Q: The target is a bacterial 4Fe-4S ferredoxin-type domain-containing protein: MGYHEWKSCIDACLQCAAVCNHCAASCTQEDDVNMMANCIALDMQCAAVCYTAAQLMSMGSDKAKAMCVICAELCEACGNECGKHDMKHCQECSQLCLACAQECRKMAA

The starting minibinder is: SKLSKAEQIIVFEQIKNLIIPIILEYLEKAIKKGKSDEEVVKFFREAFKAIDEQFEKNKDSFDFSDIFKFFEKIVLSN

Predicted complex (target, then binder):
């Protein structure tokens, strides 16, 4: 098991981590940062777990599947929260997070 | 209110740098102790739920460093 078998999930996690970081940074630039606080918090959690999951999958770690379970849960929560907001960075983050959650569920199954 | 650019950079550096090392340190300990995947998943599920609850209690306070100190306490101290 390893990098080649999990490539689709690795790529989804790396894309999701990047868009979550972009979304969090963009949210801090909004006029009402307090309205964005939930999105920022979930973006940061999701990005960190996605990077960790991608690293573990790439290295063939025995804990890659466990981290993908958590990654799927955080990506779903982040996608749902970001999807509440009309800004382009929030909508893009929502779409990629929900797609990543599906990839992580398949990997952990 | 808006965060200054300098505050934004500081907040992101602190949060990003703290979470990943904490997760990796816990996983190292979990591997040494022989914890199962189910035990690891249950622990992180509870830890992230507790962070969500802490955030809801303090959502008008925009201090992410306190939230991640709380996460570190849950994850690394028992």
């Amino acid at each position: 098991m390893g990098y080649h078998e999990w490539k689709s999930c690795i790529d989804a996690c790396l894309q999701c981590a990047a868009v979550c970081n972009h979304c969090a940074a963009s949210c801090t630039q909004e006029d009402d940062v307090n309205m964005m606080a939930n999105c920022i918090a979930l973006d940061m959690q999701c990005a960190a777990v996605c990077y960790t999951a991608a690293q573990l999958m790439s290295m063939g770690s025995d804990k890659a599947k466990a981290m993908c379970v958590i990654c799927a849960e955080l990506c779903e929560a982040c996608g749902n929260e970001c999807g509440k907001h009309d800004m382009k960075h929030c909508q893009e983050c929502s779409q990629l997070c929900l797609a990543c959650a599906q990839e992580c569920r398949k990997m952990a199954a | 209110s808006k965060l200054s650019k300098a505050e934004q950079i500081i907040v992101f550096e602190q949060i990003k740098n703290l979470i990943i090392p904490i997760i990796l340190e816990y996983l190292e300990k979990a591997i040494k102790k022989g914890k199962s995947d189910e035990e690891v998943v249950k622990f992180f599920r509870e830890a992230f739920k507790a962070i969500d609850e802490q955030f809801e209690k303090n959502k008008d306070s925009f201090d992410f460093s306190d939230i991640f100190k709380f996460f570190e306490k849950i994850v690394l101290s028992n």

A: Every structure and binding outcome here is computed, not measured.

Q: Is F12→D, in the binder's first helix, predicted to help or harm binding?

A: Harm. It trades an aromatic ring for a negative charge, but neither version docks convincingly, so contacts cannot explain why. The start remains the baseline.

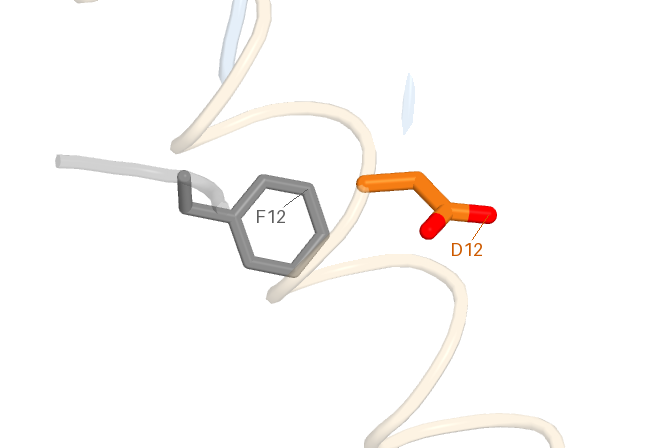
F12→D, overlaid with no target residue nearby; close-ups show old side chains gray, new ones orange and target residues blue. The close-ups each come from a single predicted structure, whose polar contacts are dashed; the description keeps to bonds found in a majority of the models.

Q: With F64→P, how does predicted binding compare with the baseline?

A: It is better, and this variant becomes the baseline. A pose emerges, yet the third-helix proline makes no steady target contact. It may act indirectly, by restricting the backbone.

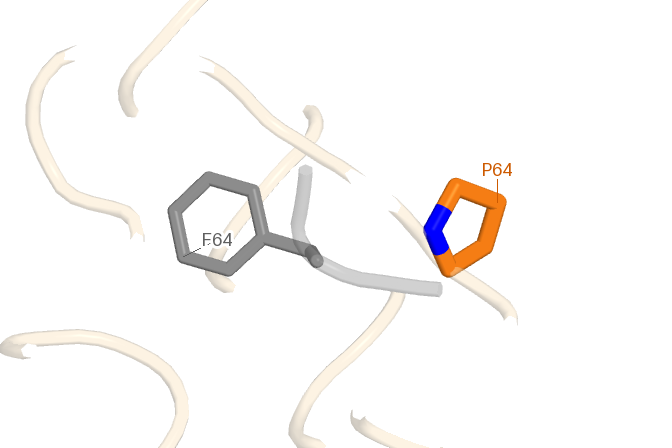
F64→P, overlaid with no target residue nearby.

Q: Are E13→Y and S36→Y likely to make the binder stickier?

A: No, likely far less sticky, so both are dropped. First-helix E13 lay against the target's A41 and M44, while loop residue S36 grazed its K63. The pose becomes uncertain, perhaps because a bulky ring crowds one site.

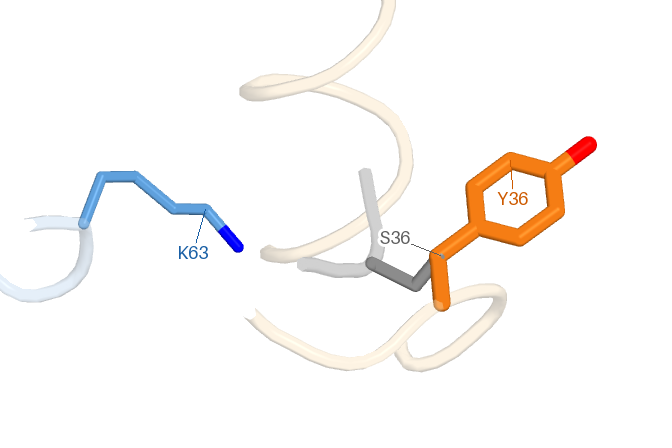
S36→Y, overlaid beside target K63.

Q: Which way would I20→G, P21→I and V41→Q move predicted binding?

A: Sharply downward, with no reliable pose, so the baseline stays. I20 rested on the target's T52, P21 had no steady partner, and second-helix V41 met the target's A66 and V69. Polar glutamine may suit that nonpolar patch poorly, but no substitution is isolated.

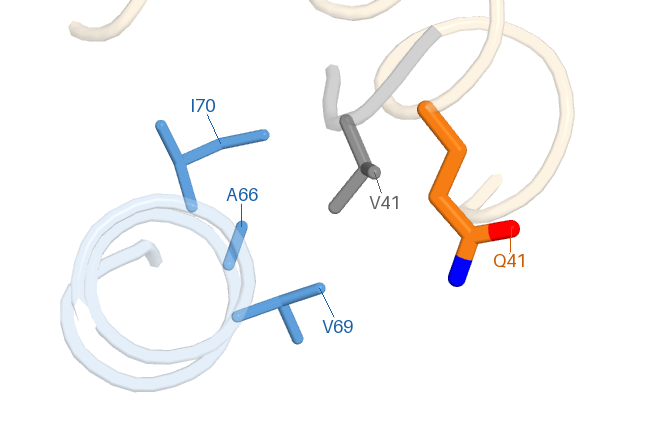
V41→Q, overlaid near target A66, V69 and I70.

Q: Is the binder expected to bind better with E13→K, Q14→A and V41→Q?

A: No, far worse, and the baseline holds. Docking again becomes uncertain. The charge reverses beside the target's A41 and M44, and position 14, which brushed M44, shrinks. V41→Q recurs, making it a suspect without proving it responsible.

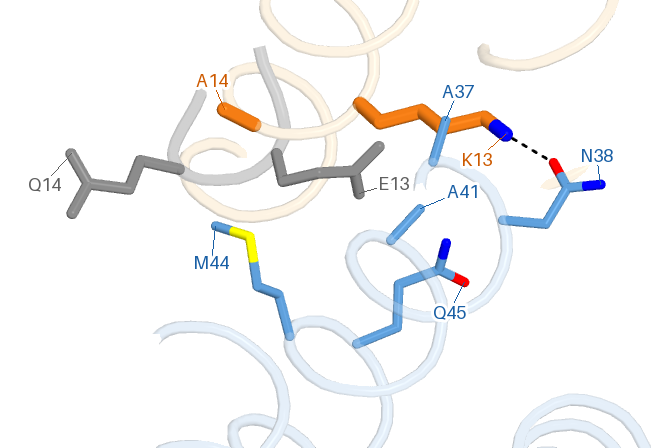
E13→K and Q14→A near target A41, M44 and Q45.

Q: Do K5→S, A6→E, V40→A and F44→I help or harm predicted binding?

A: They harm it greatly and are discarded. In the first helix, K5 grazed the target's N34 and A6 touched its V33. In the second, V40 met the target's K63 and A66, and F44 its M67 and I70. Reduced nonpolar coverage might explain why no dependable pose remains.

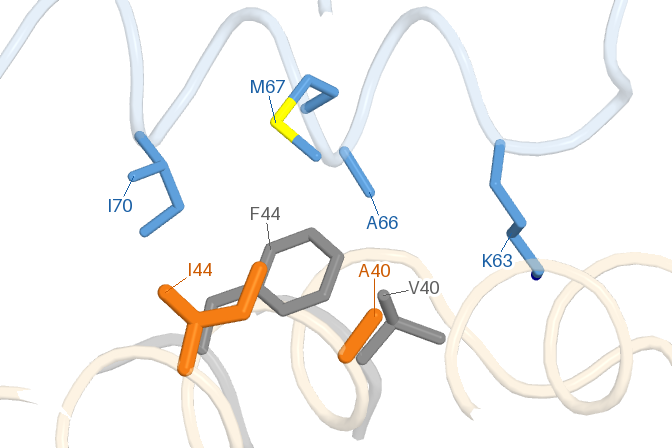
F44→I and V40→A, overlaid near target K63, A66, M67 and I70.

Q: How does a variant with F12→I, K16→R, I20→G and F44→L compare?

A: Predicted binding is far better, making this the baseline. Positions 12 and 16 previously lacked steady partners. Now I12 nestles against the target's I40 and M44, while R16 hydrogen-bonds to its N21 and lies along A47 and A48. Arginine's long arm and polar tip suit that mixed surface.

G20 only skims the target's A48 and T52, L44 keeps the I70 contact, and binder I23 picks up the target's M67. Glycine may let the helix sit closer, though it also appeared in a losing variant. Credit belongs to the set.

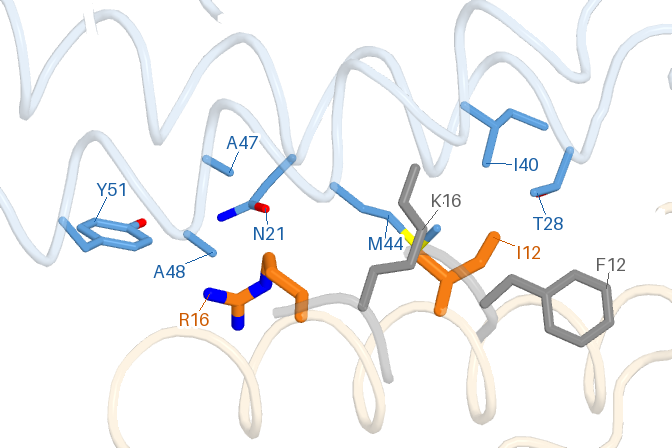
K16→R and F12→I, overlaid near target N21, I40, M44, A47 and A48.

Q: Would I12→F, V41→Y and R45→H make it stickier?

A: No, likely much less sticky, with no trustworthy pose, so none is kept. Larger rings replace the aliphatic side chains facing the target's I40, M44, A66 and V69. Shorter, mostly neutral histidine is also a poor stand-in for second-helix R45, which formed a salt bridge with the target's E73.

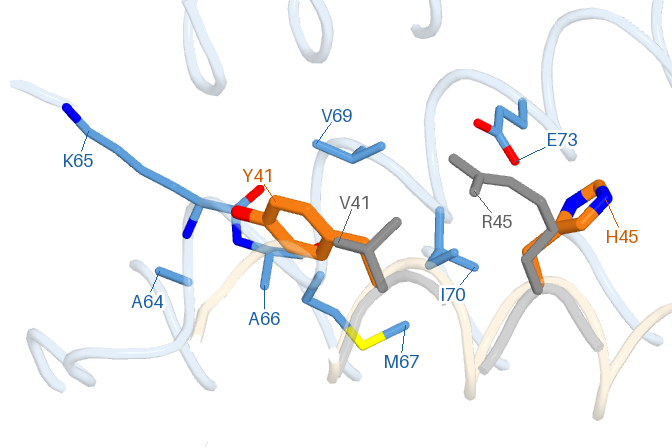
V41→Y and R45→H, overlaid near target A66, V69 and E73.

Q: In what direction would L24→F shift predicted binding?

A: Downward, so leucine stays. In the first helix it touched the target's T52 and L56; phenylalanine meets Q55, L56 and M59 instead. Binder I12 and I23 gain the target's A24 and T52, respectively, but R16 loses A47. The ring may nudge the helix into a poorer fit.

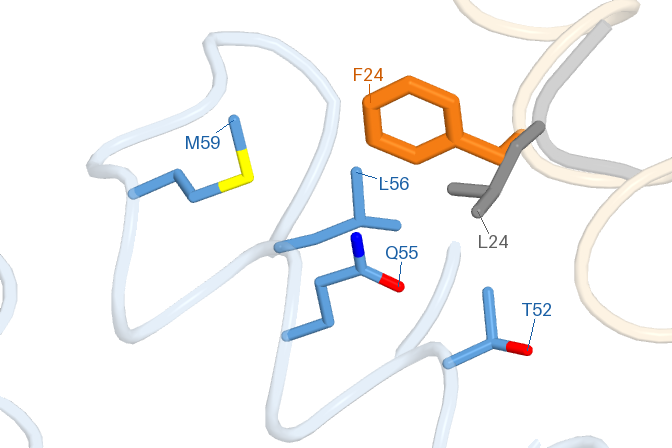
L24→F among target T52, Q55, L56 and M59.

Q: Does modelled binding improve with I9→A and F55→Y?

A: No, it worsens, and both are left behind. First-helix alanine loses isoleucine's contact with the target's T28. Second-helix tyrosine keeps the target's A41 but loses A37, perhaps because its hydroxyl suits these alanines poorly. Binder R16 again loses the target's A47.

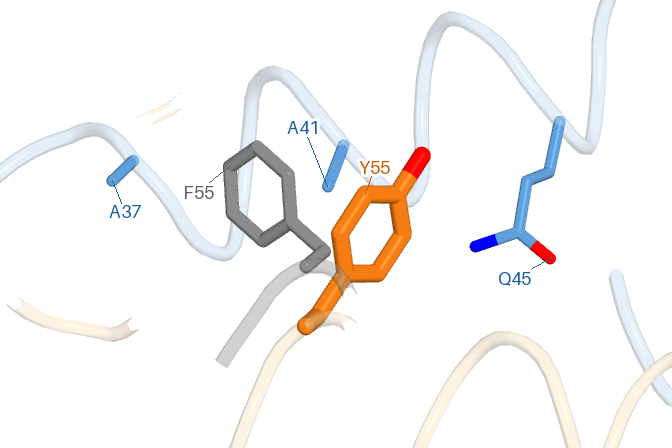
F55→Y near target A37, A41 and Q45.

Q: Are D37→S and R45→Q predicted to help or harm?

A: Harm, severely, so the baseline stands. These second-helix residues formed salt bridges, D37 with the target's K63 and R45 with its E73. Neutral replacements cannot supply that charge pairing, which plausibly explains why docking turns uncertain.

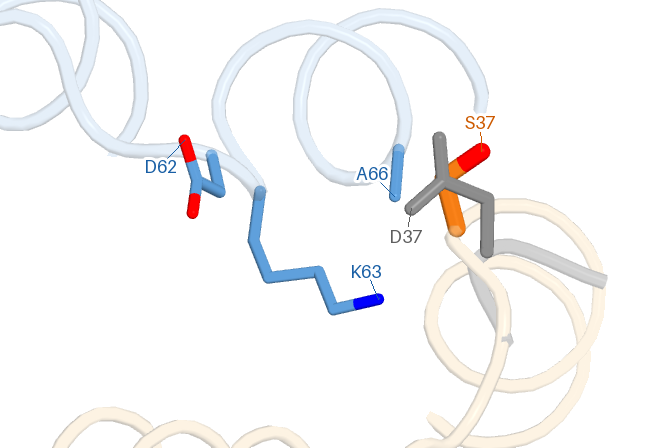
D37→S, overlaid near target D62, K63 and A66.

Q: Where do I9→V, F48→S and F55→D leave predicted binding relative to the baseline?

A: Far below it, without a settled pose, and all are dropped. I9 touched the target's T28, second-helix F48 covered its Q45, V49, I70 and L74, and F55 its A37 and A41. Replacing both rings with small polar groups probably strips away much of the hydrophobic interface.

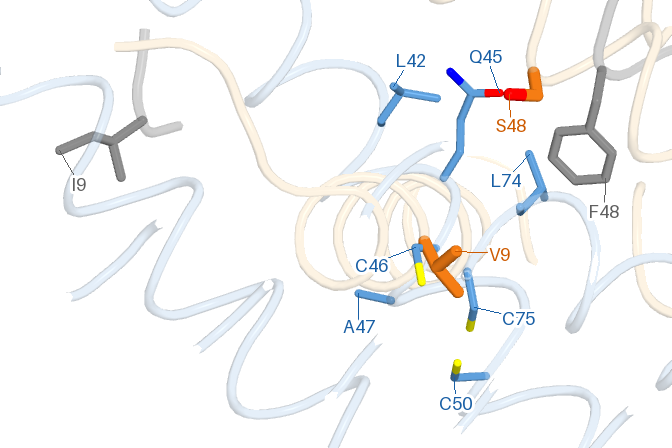
F48→S and I9→V, overlaid with target Q45, C46 and L74 among the residues drawn.

Q: Should V11→Q and I51→L make the binder stickier?

A: Yes, likely stickier, and both join the baseline. Position 11 has no steady partner either way. In the second helix, L51 settles against the target's Q45, which isoleucine only grazed, and binder I19 reaches it too. Leucine's shape may fit better, though glutamine could contribute indirectly.

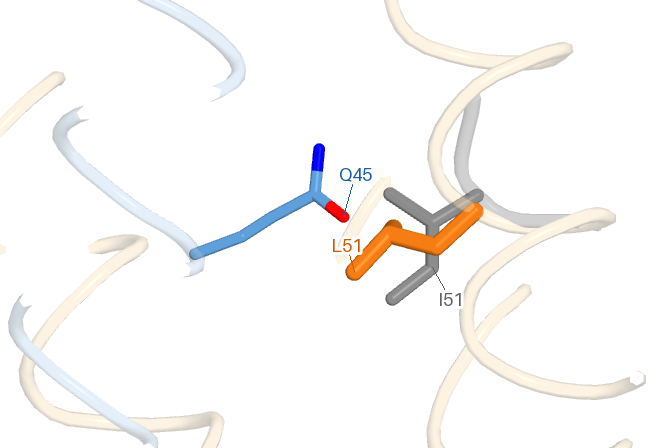
I51→L beside target Q45.

Q: Which way are G20→I, L24→T and S36→A expected to move binding?

A: Steeply downward, so none is adopted. Isoleucine restores bulk facing the target's A48 and T52, threonine offers less nonpolar surface to its T52 and L56, and alanine removes a hydroxyl near its K63. Any of these might account for the now unreliable pose.

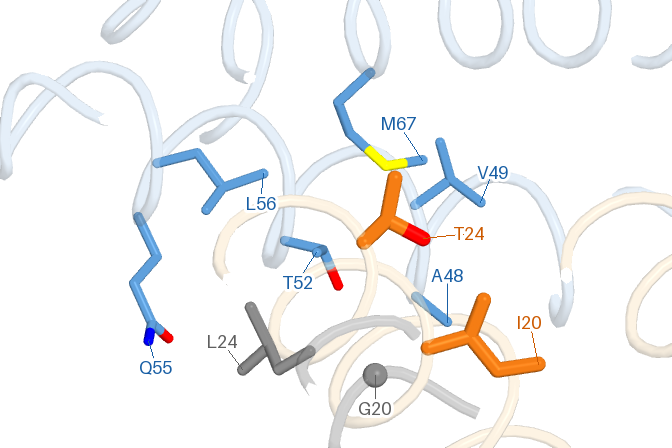
L24→T and G20→I, overlaid near target A48, T52 and L56.

Q: Is predicted binding better with I9→E, L24→V and K35→F?

A: No, worse, and the baseline is unchanged. E9 exchanges contact with the target's T28 for a hydrogen bond to Q29. Shorter V24 loses the target's L56 and only skims T52 and Q55, while binder I19 loses Q45. Loop position 35 keeps its backbone hydrogen bond to the target's K63. The new bond apparently cannot offset the poorer packing.

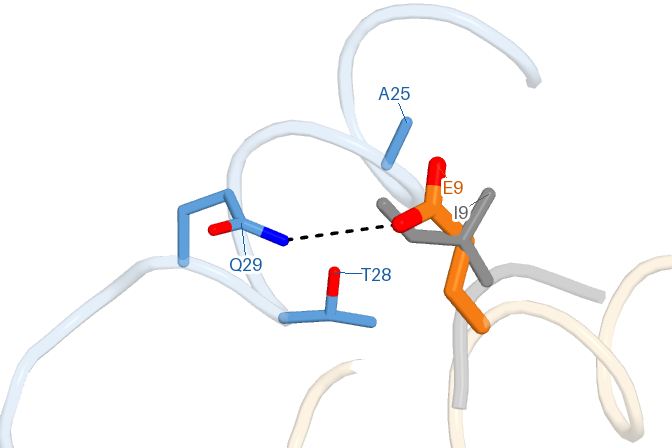
I9→E near target A25, T28 and Q29.

Q: Do I15→G, L18→G and P21→S help or harm in the predictions?

A: They help and are carried forward. G15 retains only a faint touch on the target's M44, and positions 18 and 21 still lack steady partners. Elsewhere, binder Q8 hydrogen-bonds to the target's Q29, I12 gains A24 and R16 gains Y51. Binder L24 loses the target's T52 and L56, and L27 also loses L56. The first helix seems to resettle, perhaps because proline's constraint is gone or the smaller side chains make room.

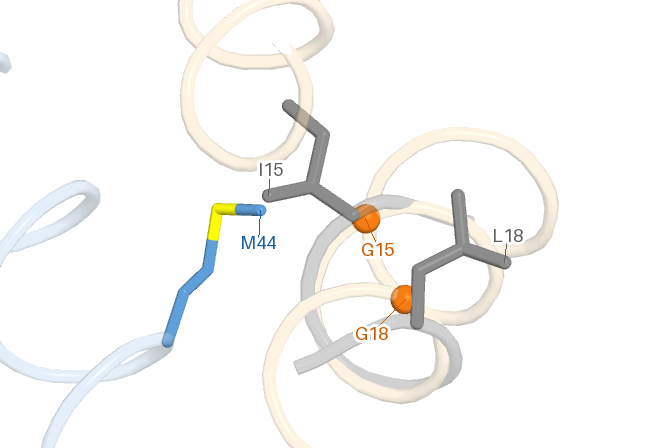
I15→G and L18→G near target M44.

Q: How does predicted binding compare after I23→V, L44→I and F48→L?

A: It is far worse, so these are dropped. V23 and I44 keep the target's M67 and I70, but L48 loses V49 and I70, holding only Q45 and L74. Binder I67 loses the target's A41, while L24 and V41 gain T52 and I70, respectively. The missing ring is a plausible cause, though not isolated.

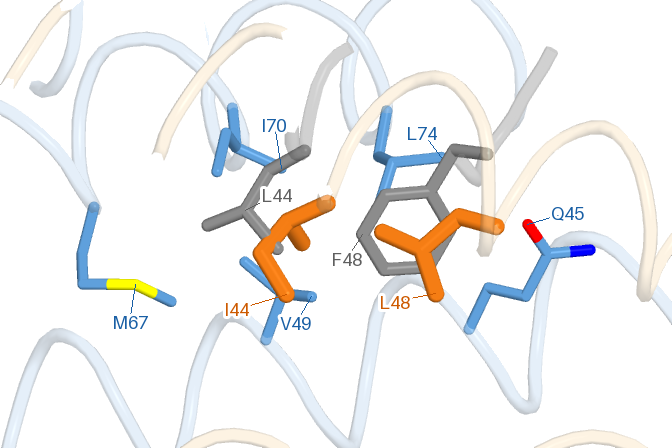
F48→L and L44→I near target Q45, V49, I70 and L74.

Q: Which design is best overall?

A: The baseline that gained I15→G, L18→G and P21→S, with a confidently modelled interface and far better predicted binding than the start: SKLSKAEQIIQIEQGRNGIGSIILEYLEKAIKKGKSDEEVVKFLREAFKALDEQFEKNKDSFDPSDIFKFFEKIVLSN

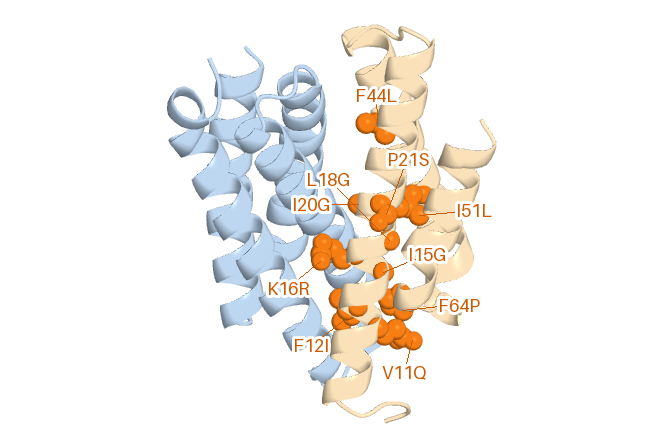
The final complex, with the target pale blue, the binder pale orange and side chains differing from the start as orange spheres.

Q: What does this target want from a binder?

A: The predictions favor a hydrophobic core with polar anchors. On the binder's second helix, that means aromatic F48 over the target's V49, I70 and L74, and F55 over its A37 and A41. Aliphatic V41, L44 and L51 meet the target's A66/V69, I70 and Q45, respectively. Charged D37 and R45 pair with its K63 and E73.

On the first helix, they favor aliphatic I12 against the target's A24 and M44, I19 against Q45 and A48, and I23 and L27 against M67. Long R16 lies along the target's A47, A48 and Y51, and polar Q8 bonds to its Q29. Glycine at binder position 20 and proline at 64 accompany gains.

They disfavor phenylalanine at binder position 24 and, judging from combined substitutions, neutralizing the salt bridges, shrinking F48, or putting polar or bulky groups at 41 and polar ones at 55.